Q: A phenylalanine on a target loop is surrounded by framework side chains of a nanobody. What are the two proteins?

The target is a putative cellobiose-specific phosphotransferase enzyme IIB component from the Terrabacteria group: MKKITLLCAAGMSTSMLVKAMQKAAADENFECEIAAFPTSEAKEKAAGSDVILLGPQVRFQKGKIAELLPGIPVEAIDMRMYGRMDGAGVLKFAREKMNA

The starting nanobody is: QVKLEESGGGLVQAGRSLRLSCAASEHNDSIQLMGWFRQAPGKERESVAVILVRIDLTSYADSVKGRFTISRDNAKKTLYLQMNSLKPEDTAVYYCAAMYDDEDEDDSWGQGTQVTVSS

Here is the predicted structure of the unmutated complex.
């Protein structure tokens, strides 16, 4: 089971994007866990992830998150995909980054 | 890279209002996000309010929803943060930032403006 973790600013919910990604994963028969947490919880909640995706509001923390969770790919979500709630696009991006 | 200059900070009593301004040096079509961020002493910088500029999508931290409003005036190249019903926990240095399409482009940050809310 693959684990995809989204990190966001506290209260700047990505719940609609997570739901769209979960739907895309189901449509593709891709078995994974997709969840979003605030960056303050990254060490505990993103541990063991196959990929970490950053909301645009917290992409400035990419370097810090990568240092905190070494060995896990940390990538910023494309702002256009984020704004469109493009769950299939973001899921495809995540799958490419976890296999790289 | 645009240059950003914040203004409008100060000392205010809890329950009062402040309006922050962020003047940009130029219009830049590569900017995807503008926003306000804050850092209290001993804490990490956090996002307060952002606009995804190409779709005018605003987003707010839960701690400020209903109290703060982000807006912008493209003709004046100015981003605003209206801060109502201020609380002591809003005390921080407030930064304006612009983030670009190219992830390798360094974000633009202002120098910050201090907001202090007394009880």

A: That residue is the target's Phe60, met by the binder's Phe37, Arg45 and Trp109. Nanobody numbering here is sequential. All structures and binding effects come from computation, with no measurement behind them.

Q: What does the binder change Leu57Lys do in CDR2?

A: It is predicted to boost binding and becomes the baseline. Leucine has no steady contact, while lysine just grazes the target's Met85. The binder's Met99 also shifts from target Phe60 toward Met79, though neither difference clearly explains the gain.

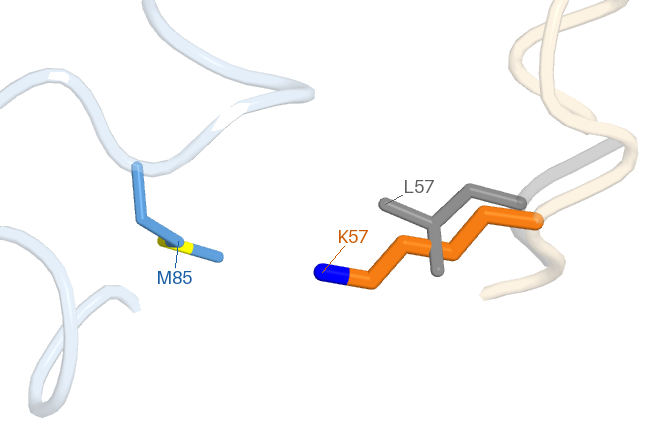
Leu57Lys beside target Met85, with the old side chain gray, the new one orange and target residues blue. Dashes in these pictures mark polar contacts in a single prediction; some don't hold up in repeat predictions, and the text doesn't count them.

Q: What about Asp101Glu in CDR3?

A: Predicted binding is about the same, so the baseline stays. Aspartate forms a salt bridge with the target's Arg80, and the longer glutamate has no steady contact. That bridge appears dispensable.

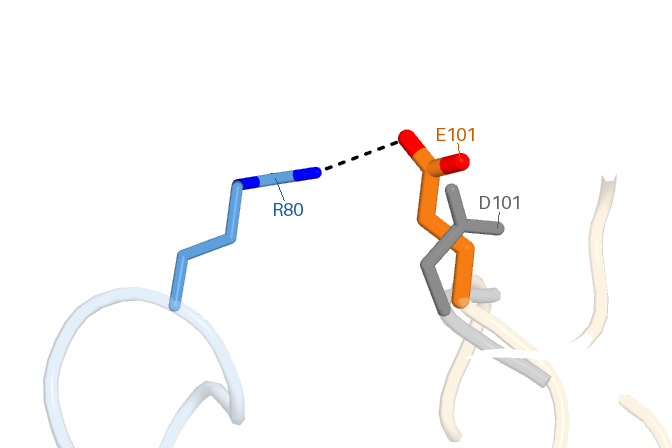
Asp101Glu with target Arg80.

Q: And Leu33Phe in CDR1?

A: This is expected to be a much weaker binder. Leucine rests against the target's Pro56 and Met79, whereas with phenylalanine the complex cannot be modelled confidently. A rigid ring may be too bulky for this hydrophobic spot.

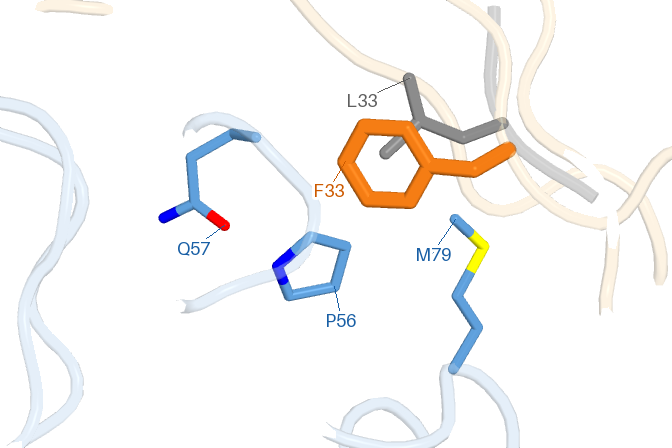
Leu33Phe with target Pro56, Gln57 and Met79.

Q: How does Asp107Glu fare in CDR3?

A: It is predicted to diminish binding. Glutamate keeps the salt bridge to the target's Arg59 and adds contact with Phe60, but the binder's Met99 loses its contact with Arg59. The extra length may disturb the packing around that arginine.

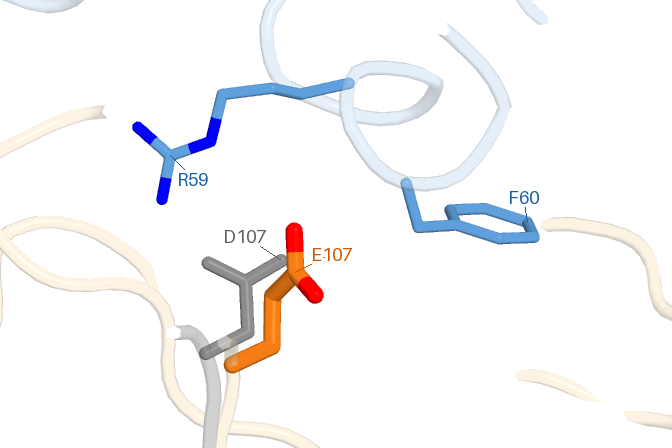
Asp107Glu with target Arg59 and Phe60.

Q: What happens with Gln32Ile in CDR1?

A: The change is predicted to diminish binding sharply. Glutamine lies against the target's Met79, and the isoleucine variant has no reliable pose. Branching close to the backbone may crowd the site or restrict the loop.

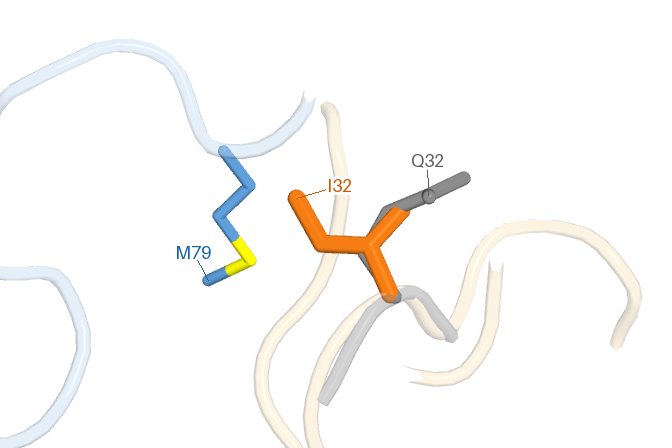
Gln32Ile overlaid on the baseline's pose, with target Met79.

Q: And Ile55Thr in CDR2?

A: Binding is expected to stay roughly level, and isoleucine is kept. Its contact with the target's Gly83 disappears with threonine, while the binder's Glu103 makes a salt bridge to target Lys62. Either the Gly83 contact matters little or the two effects offset each other.

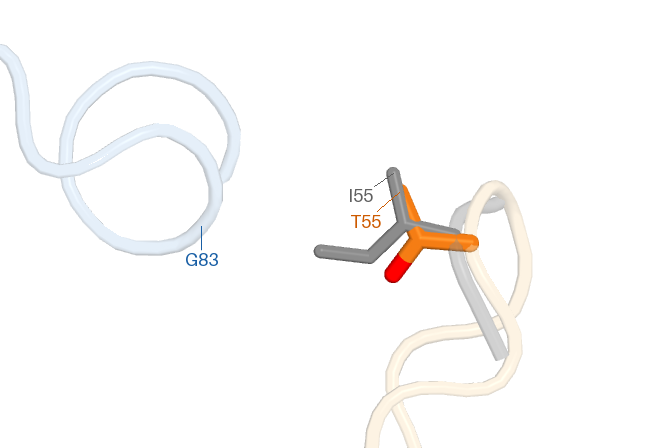
Ile55Thr with target Gly83.

Q: What does Ser30Arg do in CDR1?

A: It leaves predicted binding essentially unchanged and is not adopted. Neither residue steadily touches the target, so the added charge has no evident partner.

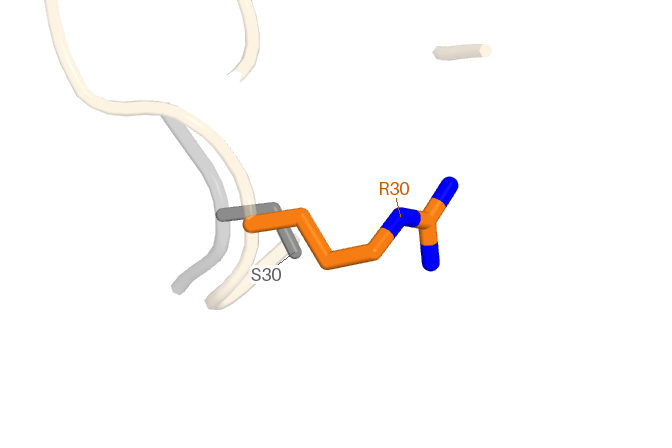
Ser30Arg, with no target residue close enough to draw.

Q: What about Leu33Val?

A: A weaker binder is expected. Leucine's packing against target Pro56 and Met79 gives way to an uncertain pose. Valine may be too short to fill the space. With phenylalanine also disfavored, this spot seems to select for shape as well as hydrophobicity.

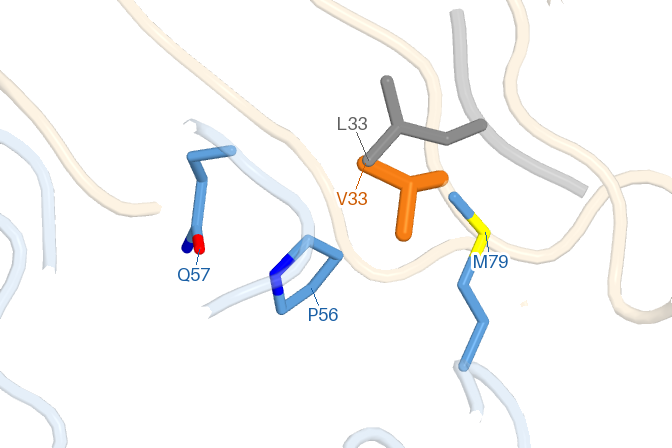
Leu33Val with target Pro56, Gln57 and Met79.

Q: How do Tyr100Phe and Asp107Gly fare together in CDR3?

A: The pair is predicted to diminish binding. Position 100 keeps its hydrogen bond to the target's Arg59, which uses the binder's backbone, but glycine gives up the salt bridge to that arginine. The binder's Met99 trades target Met79 for Phe60, and its Leu52 gains contact with Pro56. The lost bridge is a plausible cause, although this round cannot separate the two changes.

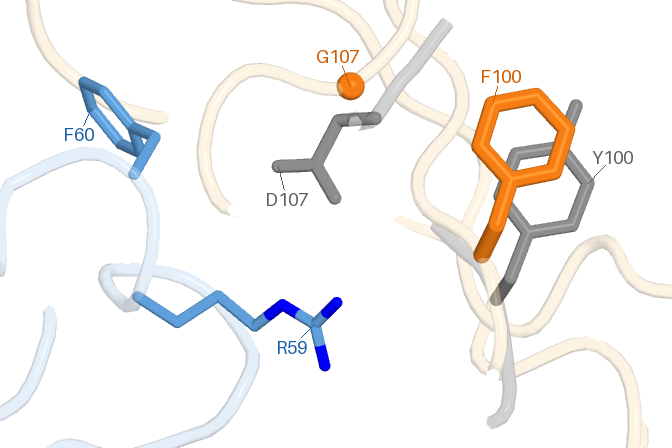
Tyr100Phe and Asp107Gly with target Arg59 and Phe60.

Q: And Met99Glu in CDR3?

A: Expect a far weaker binder. Methionine nestles against the target's Arg59 and Met79, while glutamate yields no trustworthy pose. Even with an arginine nearby, a carboxylate is probably costly to bury in this partly hydrophobic space.

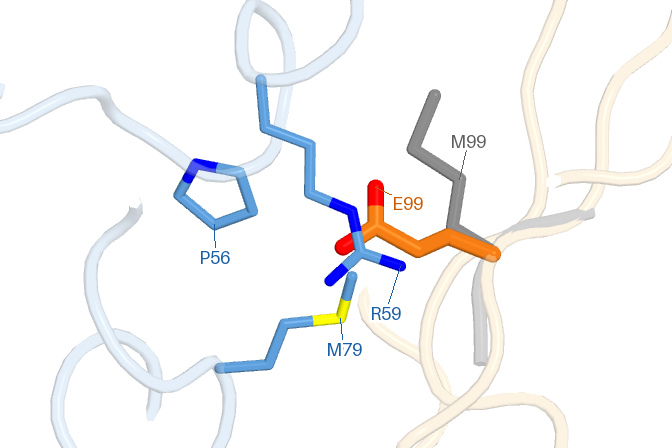
Met99Glu overlaid on the baseline's pose, with target Pro56, Arg59 and Met79.

Q: What does Leu52Met do in CDR2?

A: It makes little difference to predicted binding, so leucine stays. Both residues lean on the target's Tyr82, and methionine also reaches Gly83. Either hydrophobic chain seems adequate.

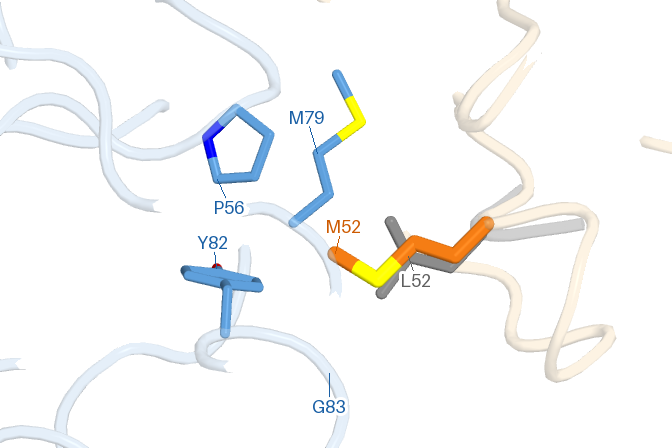
Leu52Met with target Pro56, Met79, Tyr82 and Gly83.

Q: What about Lys57Val?

A: It is predicted to diminish binding greatly. Lysine only brushes the target's Met85, yet valine leaves the whole pose in doubt, so the contacts explain little. Since the starting leucine is tolerated, valine's branching next to the backbone might be what troubles CDR2.

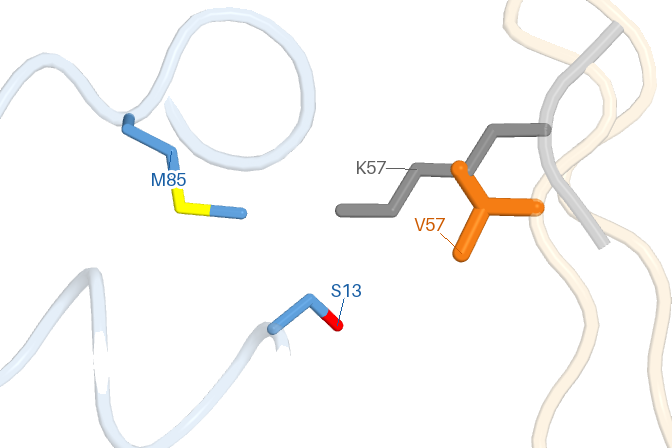
Lys57Val with target Ser13 and Met85.

Q: What comes of pairing Asn28Asp in CDR1 with Val53Thr in CDR2?

A: This design is expected to be a stronger binder, and both changes enter the baseline. Neither position holds a steady target contact before or after. The contacts therefore offer no explanation, and this round alone cannot assign the credit.

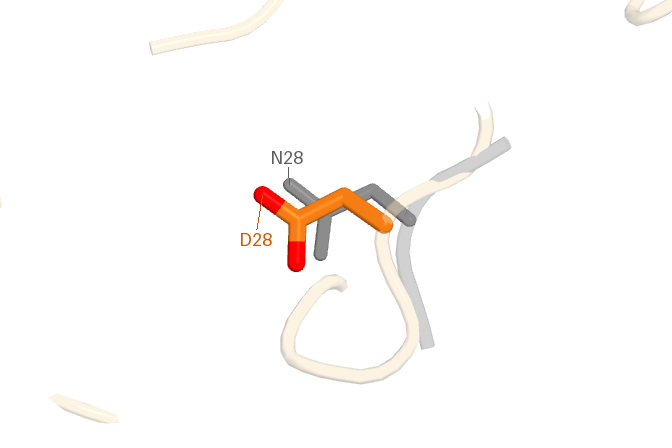
Asn28Asp, with no target residue close enough to draw.

Q: And Gln32Gly?

A: It is predicted to boost binding substantially and joins the baseline. Glycine retains only a faint contact with the target's Met79, but the binder's Arg54 now rests against target Arg80, and its Glu103 against Arg59. Removing the side chain may provide room or flexibility for the loops to settle, which would also fit isoleucine's poor showing here.

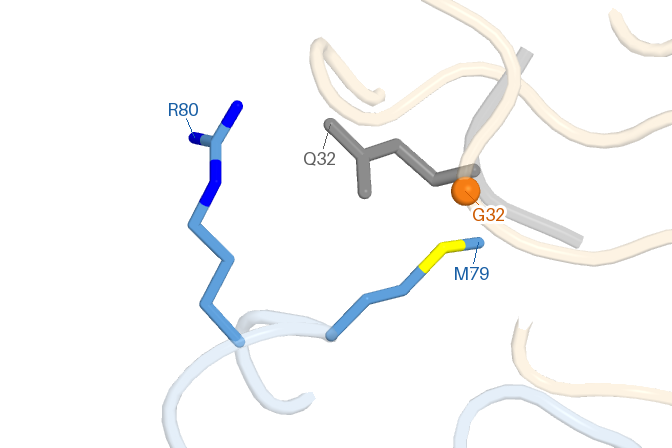
Gln32Gly with target Met79 and Arg80.

Q: What happens with Asp28Asn and Asp101Glu together?

A: Predicted binding holds about steady, and the baseline stands. Position 28 remains out of contact. Glu101 touches the target's Arg80 without aspartate's salt bridge, and the binder's Glu103 loses its packing on Arg59. As Asp101Glu alone is also neutral, Asp28 may matter little, which tentatively points to Thr53 for the earlier gain.

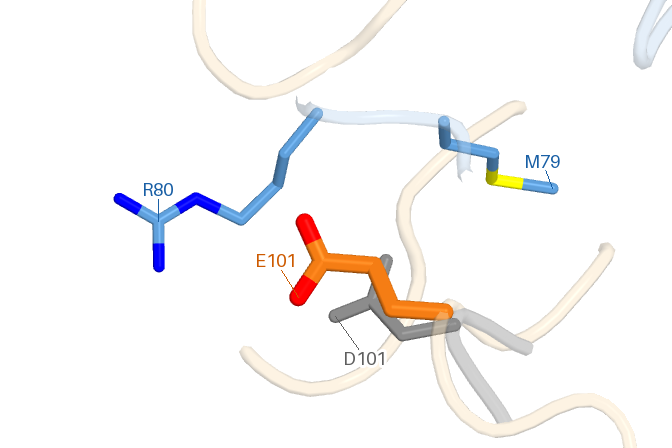
Asp101Glu with target Met79 and Arg80.

Q: How does Met99Trp fare?

A: The variant is expected to be a much weaker binder. In this baseline methionine sits against the target's Phe60, and with tryptophan no confident pose emerges. The large, rigid ring probably cannot fit where a flexible chain does.

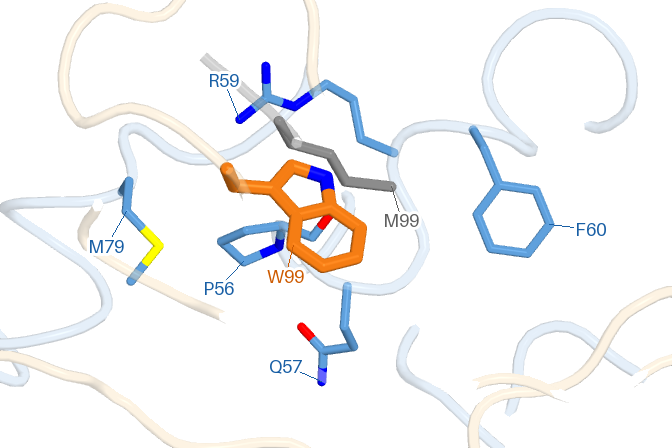
Met99Trp with target Pro56, Gln57, Arg59, Phe60 and Met79.

Q: Which design comes out best overall?

A: The one carrying Asn28Asp, Gln32Gly, Val53Thr and Leu57Lys. It is expected to be a far stronger binder than the start, and its interface is modelled confidently.

Its sequence is: QVKLEESGGGLVQAGRSLRLSCAASEHDDSIGLMGWFRQAPGKERESVAVILTRIDKTSYADSVKGRFTISRDNAKKTLYLQMNSLKPEDTAVYYCAAMYDDEDEDDSWGQGTQVTVSS

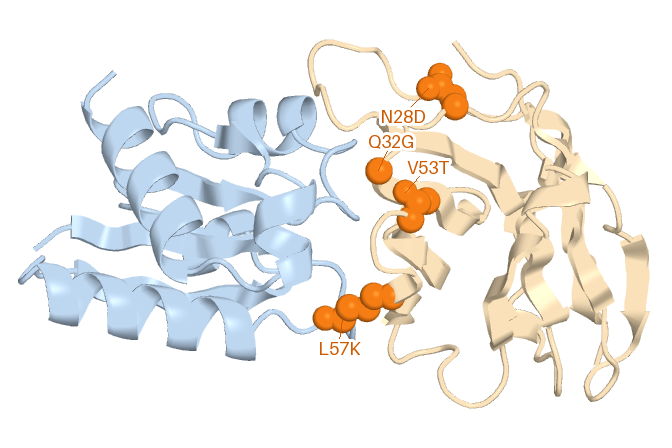
The final complex, with the target pale blue, the binder pale orange and side chains that differ from the start as orange spheres.

Q: What does this target want from a binder?

A: The predictions favor medium-sized hydrophobic side chains at the center: binder Leu33 against target Pro56 and Met79, and flexible Met99 near Phe60. The binder's Phe37, Arg45 and Trp109 also surround Phe60, its Glu44 pairs with Lys64, and its Ser47, Asp62 and Lys65 hydrogen-bond to the target's backbone, though none of these is varied here.

The target's Arg59 seems best served by a short acidic side chain at binder position 107, alongside the backbone hydrogen bond from position 100. Glycine is favored at binder position 32 and lysine at 57, with threonine at 53 less certain. Positions 30, 52, 55 and 101 tolerate the alternatives tried.

The predictions argue against large rings at binder positions 33 and 99, a shorter chain at 33, a negative charge at 99, a longer acid at 107, and branching next to the backbone at 32 or 57.